# Editing a minibinder against a condensation domain-containing protein

Our target was a condensation domain-containing protein from Actinoplanes sp. KI2, possibly just one domain of it. The site comprised a helix, a pair of strands and the adjoining loops, and the binder was a 92-residue miniprotein.

Target sequence: LNGRLDLSAFEAAWADVLERHESLRTRFPDESGVAYQDILPVRDARVPLSVERVSASELAGVLQAAVLYPFDLGSELPVRVSVFELGGGEFVVLALMHHIVSDGWSLA

Starting binder: GADRNRVFLFFIRRVDGEIVVAMIAFPASNLRRVPPESRSEEPEPVFSSPNLQIGYFEEDGRAYLVARYEEDGEVREAVLESDDAEVATYVQ

Predicted complex (target, then binder):
Amino acid sequence: LNGRLDLSAFEAAWADVLERHESLRTRFPDESGVAYQDILPVRDARVPLSVERVSASELAGVLQAAVLYPFDLGSELPVRVSVFELGGGEFVVLALMHHIVSDGWSLA
Amino acid sequence: GADRNRVFLFFIRRVDGEIVVAMIAFPASNLRRVPPESRSEEPEPVFSSPNLQIGYFEEDGRAYLVARYEEDGEVREAVLESDDAEVATYVQ
Repeated sequence: LNGRLDLSAFEAAWADVLERHESLRTRFPDESGVAYQDILPVRDARVPLSVERVSASELAGVLQAAVLYPFDLGSELPVRVSVFELGGGEFVVLALMHHIVSDGWSLA
Repeated sequence: GADRNRVFLFFIRRVDGEIVVAMIAFPASNLRRVPPESRSEEPEPVFSSPNLQIGYFEEDGRAYLVARYEEDGEVREAVLESDDAEVATYVQ
């Protein structure tokens, strides 16, 4: 990163992650009272990505609020990414996953 | 519930032409903000920049993330506590 975030490269990296992890591109809509899996093809799956400028003093509050996002598994993928720009080439990235898909993900 | 989300935080900056990433992972249900006086140790640095310093330590089976920043000419801290946090640092 040369002091600027390249969103296209960042989105492409997340597309690679979705290609490797079918569960991250799965929705769980309800039909006739029964939930079922709806797995999106790789080309149709995109991680919801937001970018926001945030000061260092605001960061803790923004992170606390963001981690409690209420996923609607019937209509959205169980992952979302928020990028908080601090200025001066400094970034904090929050990747949030619903627990239904997170068991296989770790620090690797 | 939203309290069962899995959280991955990445702190990204450049050091000497390389990109340094510190990652912290935790369940959302275990994260809470505590008073700065709650910490009993000087945290180990995991991320440092002119505007923000992030430190980490463990005590009594709990992980503490300490954010130190400057506001209105004063240094302030925000301390987050979690029971099951994982921490890693990567250099690229």

All structures and binding changes here were computed, and none was checked by measurement. Each design was made from, and compared with, the best so far, which I'll call the reference.

## The N-terminal loop and first strand

Compared with the starting reference, the binder carrying A2G+R33E showed no real change in predicted affinity. The binder's Ala2 had rested against target Leu68, which glycine only brushed, and position 33 stayed at the fringe of the helix. The reference stood.

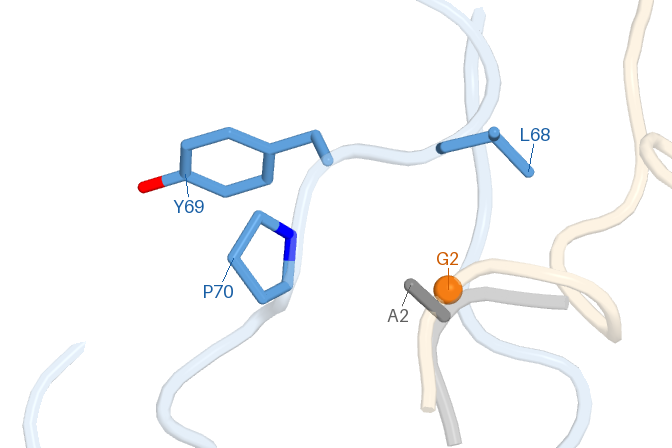
A2G near target Leu68, Tyr69 and Pro70, with the old side chain gray, the new one orange and target residues blue. These views use one predicted model apiece and draw its polar contacts as dashes; some don't hold up in repeat predictions, and the text doesn't count them.

The D3W+F10V+I19F form was predicted to grip less tightly. The binder's Trp3 reached target Tyr69, Pro70 and His98. But its Val10 kept only the backbone hydrogen bond to target Val93, and its Phe19 lost touch with target Leu1. Those packing losses may have outweighed the gain.

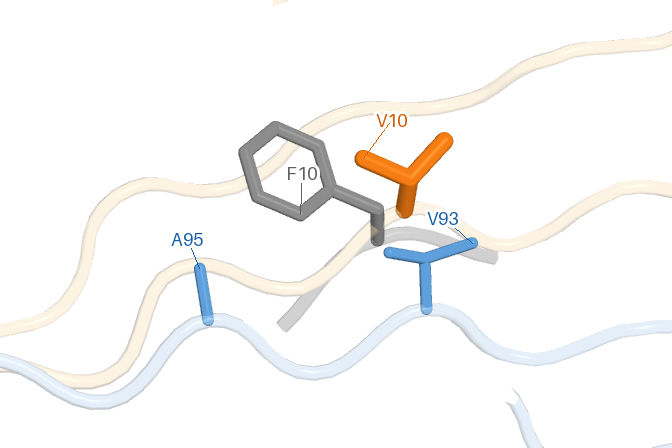
F10V beside target Val93 and Ala95.

For A2L+I12V+L52F, the computed verdict was detrimental. The binder's Ala2 had touched target Leu68, its Ile12 had paired with the backbone of target Phe91, and its Leu52 had grazed Leu59 and Leu86. The variant could not be placed reliably, so contacts offered no explanation.

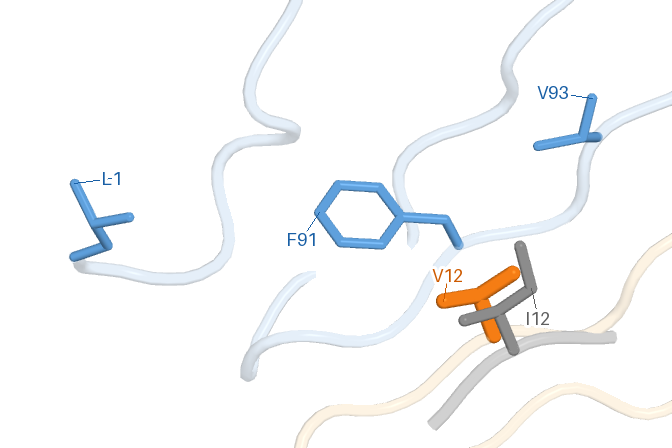
I12V with target Leu1, Phe91 and Val93.

Against the reference, I12M+P50N+E86D left predicted affinity about the same. The binder's Met12 preserved the backbone pairing and added packing against target Phe91, while its Asn50 made a backbone hydrogen bond to target Glu90. Binder position 86 stayed out of the interface. The additions brought no net benefit and were not kept.

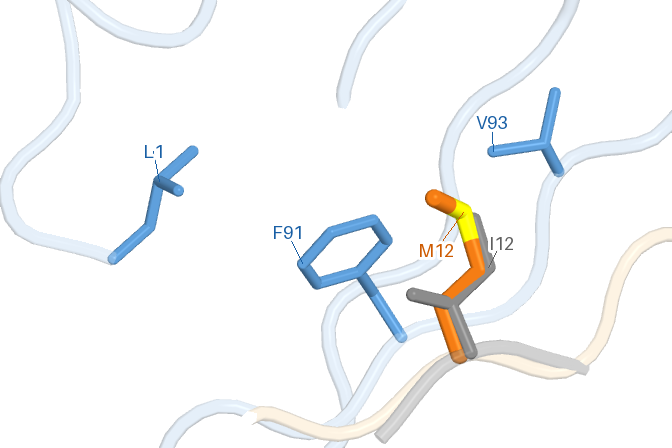
I12M with target Leu1, Phe91 and Val93.

The A2P+A28Y form was predicted to hold the target more tightly, and became the reference. Curiously, the binder's alanines had touched target Leu68 and Val67, while neither replacement made a lasting contact. Binder Arg14 gained a backbone hydrogen bond with target Gly89, but so it had in the unfavorable D3W+F10V+I19F design. Proline may have stiffened the loop, though the contacts did not explain the gain.

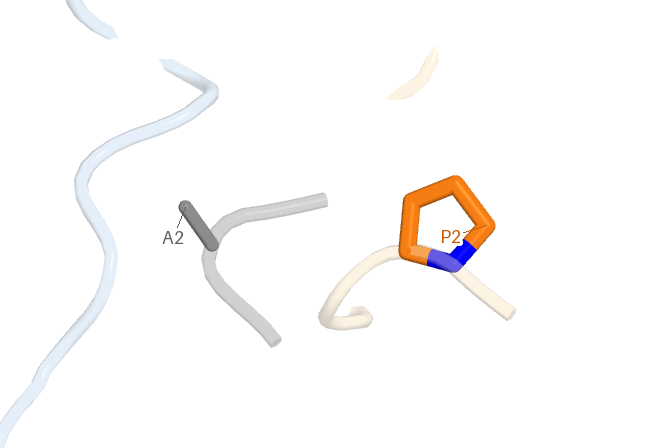
A2P, with the old binder overlaid on the new pose and no target residue near enough to draw.

## The strand pairing and the helix beside it

The computed verdict on F11I+A78V was strongly detrimental, with no trustworthy pose. The binder's Phe11 had lain against target Val92, and its Ala78 had just reached target Ala60. Removing the ring or crowding the small alanine's space could each have been responsible.

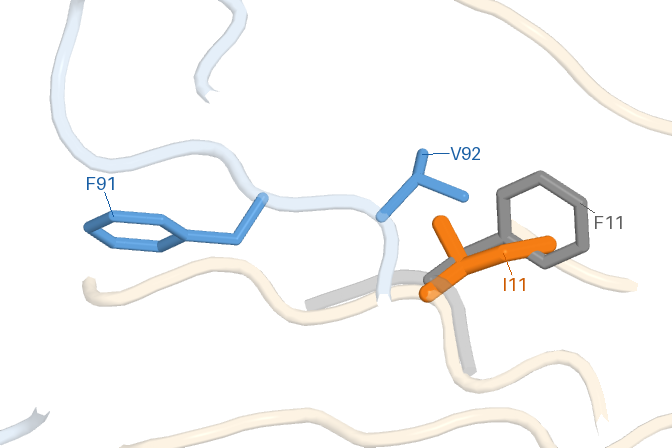
F11I beside target Phe91 and Val92.

Relative to the reference, R33N+S49M lost predicted affinity. Binder position 33 exchanged packing against target Ala60 for a backbone hydrogen bond to Gln64. The binder's Met49 touched target Leu86 and Glu90 but lacked serine's hydrogen bond to that glutamate, and its Leu52 came away from target Leu59. A carboxylate is plausibly better served by a hydroxyl than by methionine.

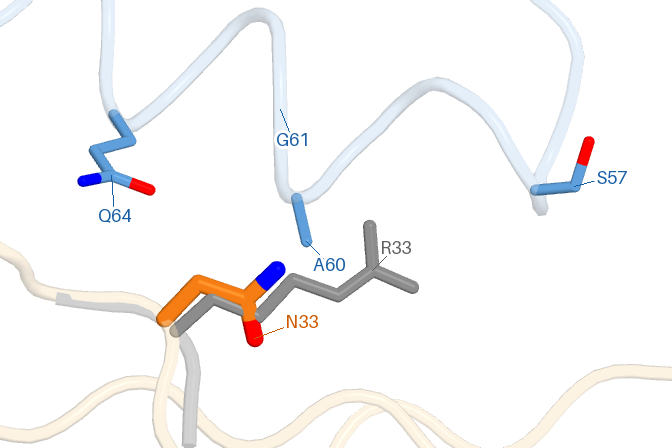
R33N facing target Ser57, Ala60, Gly61 and Gln64.

The F10K+R14Q+A67L form was predicted to grip far more tightly, and became the reference. The binder's Lys10 and Gln14 retained their backbone bonds to target Val93 and Gly89, although the packing against Val93 disappeared. Its Leu67 now reached target Leu59 and Ala60, where alanine had made no lasting contact. Elsewhere, binder Pro2 met target Leu68, Arg6 met Asp103, and Leu31 hydrogen-bonded to Gln64. Filling a hydrophobic gap beside the helix is an attractive explanation, but no design separated the three edits.

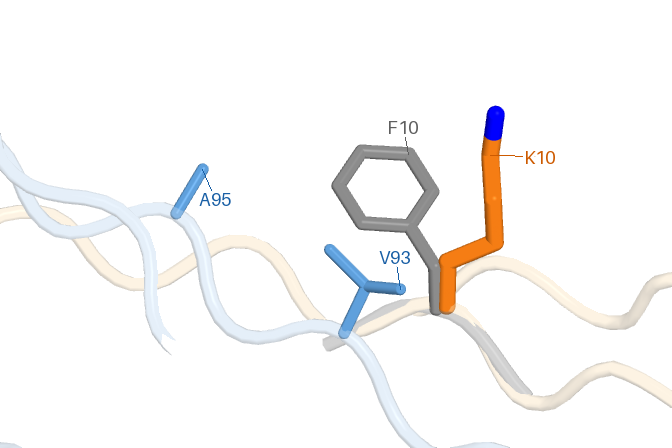
F10K beside target Val93 and Ala95.

## The loops around the strands

For N5A+R6Q+R33H, the prediction was detrimental. The binder's Asn5 had hydrogen-bonded to the backbone of target Val67 and Tyr69 and nestled against Phe71 and Leu96, and alanine lost all of that. Its Gln6 remained paired with target Met97 but left His99 and Asp103 for Ser102. Its His33 gained contacts with target Ala60 and Gln64, apparently too little to replace an anchoring amide and a positive charge near an aspartate.

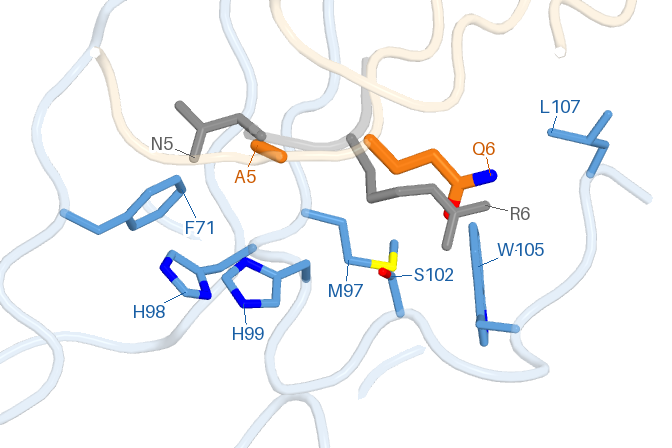
R6Q and N5A among target Phe71, Met97, His98, His99, Ser102, Trp105 and Leu107.

Beside the reference, the binder with R4Q+N51Y+E86I showed lower predicted affinity. Its Gln4 still touched target His99, and its Ile86 stayed clear of the target. The sharpest change was at binder Asn51, whose hydrogen bonds to target Glu90 gave way to a tyrosine lying across Gly87, Gly88 and Glu90. Again, trading a polar partner of that glutamate for bulk may have been costly.

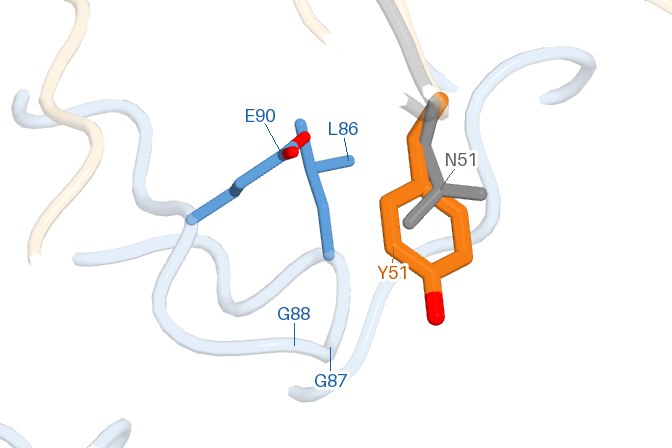
N51Y near target Leu86, Gly87, Gly88 and Glu90.

The L9Q+P50D form was modelled to grip far less tightly. The binder's Leu9 had sat against target Leu63 and Leu94, between helix and strand. Glutamine found no stable contact, the pose shifted, and packing against target Leu68, Asp103 and Phe91 was lost. A polar amide would suit that oily patch poorly, although the binder's Asp50 also put a like charge near target Glu90.

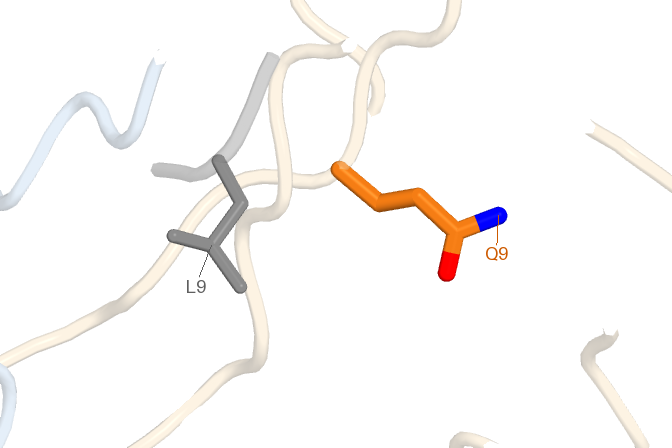
L9Q, with the old binder overlaid on the new pose and no target residue near enough to draw.

N5Y+R6N+K10I drew a detrimental computed verdict. The binder's Tyr5 packed broadly and still bonded to the backbone of target Tyr69, but no longer to Val67. Its Asn6 kept only the backbone pairing with target Met97, giving up His99 and Asp103. Its Ile10 restored packing against target Val93, which seemingly could not offset those polar losses.

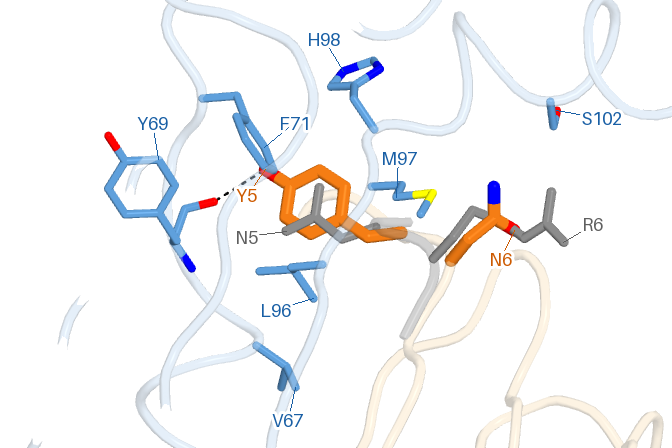
N5Y and R6N among target Val67, Tyr69, Phe71, Leu96, Met97, His98 and Ser102.

In comparison with the reference, F8I+R13Y+L31V showed essentially unchanged predicted affinity and was not adopted. The binder's Ile8 held on to target Ala95 and Met97 but fell short of Leu107. Its Tyr13 picked up target Glu90, and its Val31 preserved leucine's contacts with Gln64 and Val67. The smaller hydrophobic residues seemed tolerable, at least in this combination.

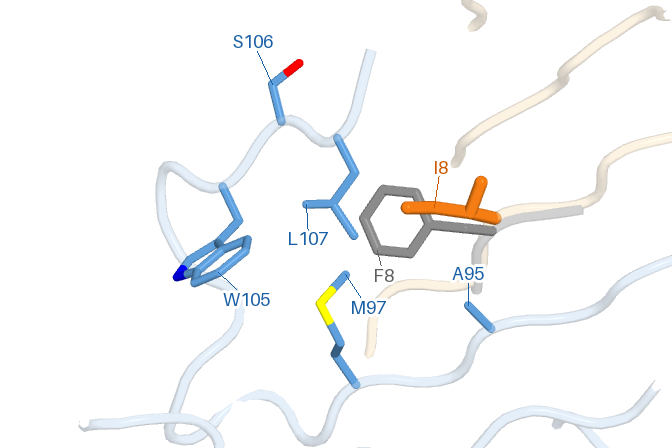
F8I near target Ala95, Met97, Trp105, Ser106 and Leu107.

The D3M+I12M form was predicted to hold far more weakly. Binder position 3 only skimmed the target before and after. This time the binder's Met12 lost the side-chain packing against target Phe91, and contacts with Leu68, Asp103 and Gln64 also went. Since I12M had appeared earlier in a neutral design, its effect may depend on the background, or D3M may have contributed.

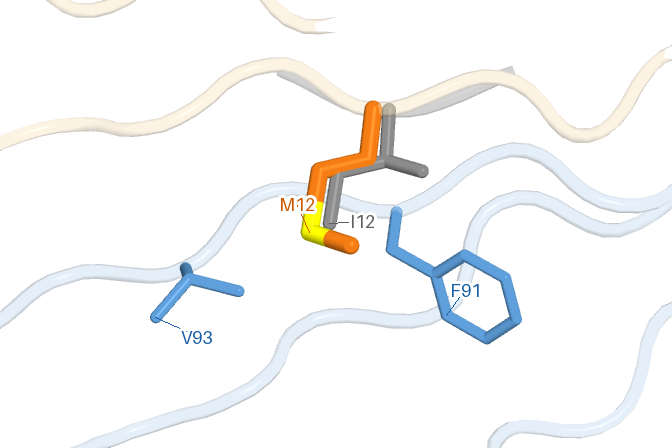
I12M beside target Phe91 and Val93.

## The helix face and the binder's sheet

The computed verdict for P2W+R33Y was strongly detrimental. The binder's Tyr33 settled against target Ala60, Gly61 and Gln64 and hydrogen-bonded to the Gly61 backbone, where arginine had merely hovered. But its Trp2 lost proline's contacts with target Leu68 and Pro70. Position 2 may prefer a compact residue, which would also fit the earlier glycine and leucine designs.

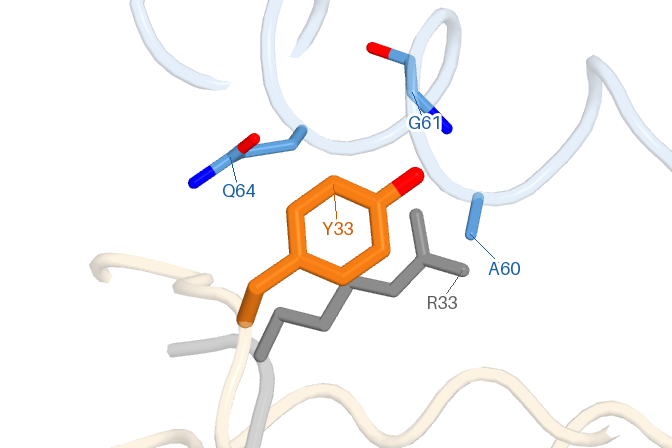
R33Y facing target Ala60, Gly61 and Gln64.

Against the reference, L31I+L52F+E71D showed a loss of predicted affinity. The binder's Ile31 drew back from target Gln64 and Val67, its Phe52 kept target Leu86 but lost Leu59, and its shorter Asp71 no longer hydrogen-bonded to target Ser57. Each edit preserved the general chemistry yet loosened a contact with the helix, suggesting that shape and reach mattered.

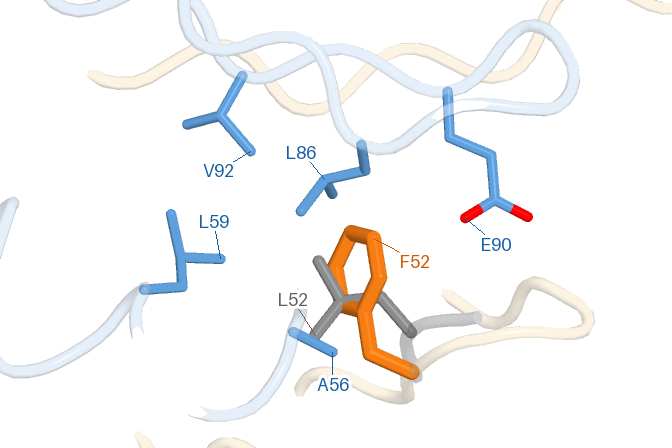
L52F among target Ala56, Leu59, Leu86, Glu90 and Val92.

The F11L+Y69I form was expected to grip far less tightly. The binder's Leu11 still touched target Val92, and its Ile69 still touched Ala56 and Ser57. The losses came elsewhere: binder Leu9 left target Leu63, Arg6 left Asp103, and Ser29 lost its bond to the Val67 backbone. The aromatic rings may have supported the surrounding fit. Both designs that replaced binder Phe11 fared much worse, though each carried another edit.

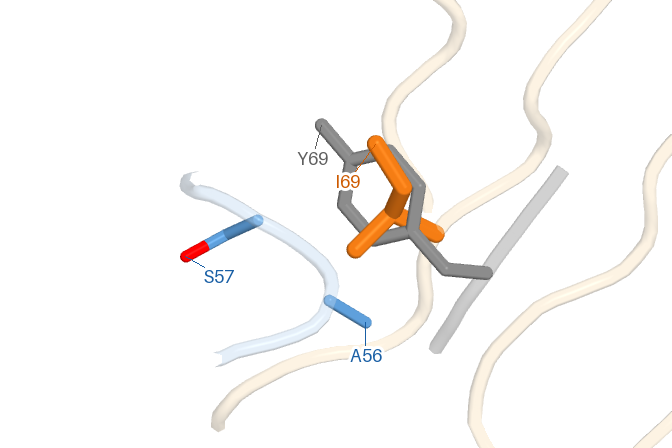
Y69I beside target Ala56 and Ser57.

For V7P+Q14E, the predicted verdict was detrimental. The binder's Pro7 still contacted target Val67, and its Glu14 still paired with target Gly89. However, binder Arg6 lost target Asp103, while Ser29 and Asn51 lost hydrogen bonds to Val67 and Glu90. Proline may have strained the strand, or the added negative charge may have been unwelcome near target Glu90.

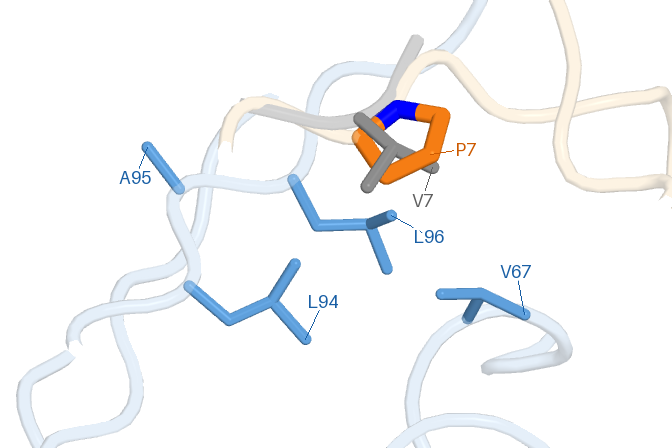
V7P near target Val67, Leu94, Ala95 and Leu96.

## What this target wants

The best design overall carried A2P+A28Y and F10K+R14Q+A67L. It was predicted to bind far better than the starting design, with a confidently modelled interface.

Final binder: GPDRNRVFLKFIRQVDGEIVVAMIAFPYSNLRRVPPESRSEEPEPVFSSPNLQIGYFEEDGRAYLVLRYEEDGEVREAVLESDDAEVATYVQ

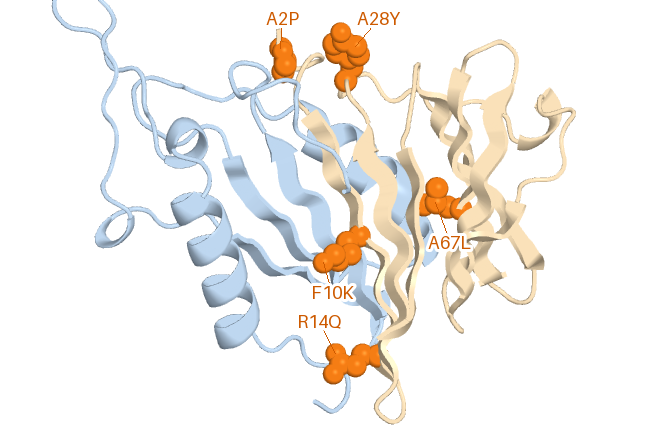
The whole final complex, with the target pale blue, the binder pale orange and side chains that differ from the start as orange spheres.

Because edits always came in groups, advice on any single position is an inference. The predictions favored an unbroken binder strand, with residues 6, 8, 10, 12 and 14 paired to the backbone of target Met97, Ala95, Val93, Phe91 and Gly89. Position 10 could do that job with lysine, without packing against Val93.

Beside that pairing, they favored well-fitted hydrophobic side chains: binder Leu9 against target Leu63 and Leu94, Phe11 against Val92, Ile12 against Phe91, Leu52 and Leu67 around Leu59, and Tyr69 against Ala56 and Ser57.

At the edges, they favored a compact residue at binder position 2 and specific polar partners: binder Asn5 for the backbone of target Val67 and Tyr69, Arg6 near Asp103, Ser49 and Asn51 for Glu90, and Glu71 for Ser57.

The predictions argued against a polar residue at binder position 9, proline within the pairing strand, removing the rings at 11 and 69, and swapping hydrogen-bonding side chains for bulk. Extra contacts at the rim, as at positions 3 and 33, did not rescue designs that gave up established ones.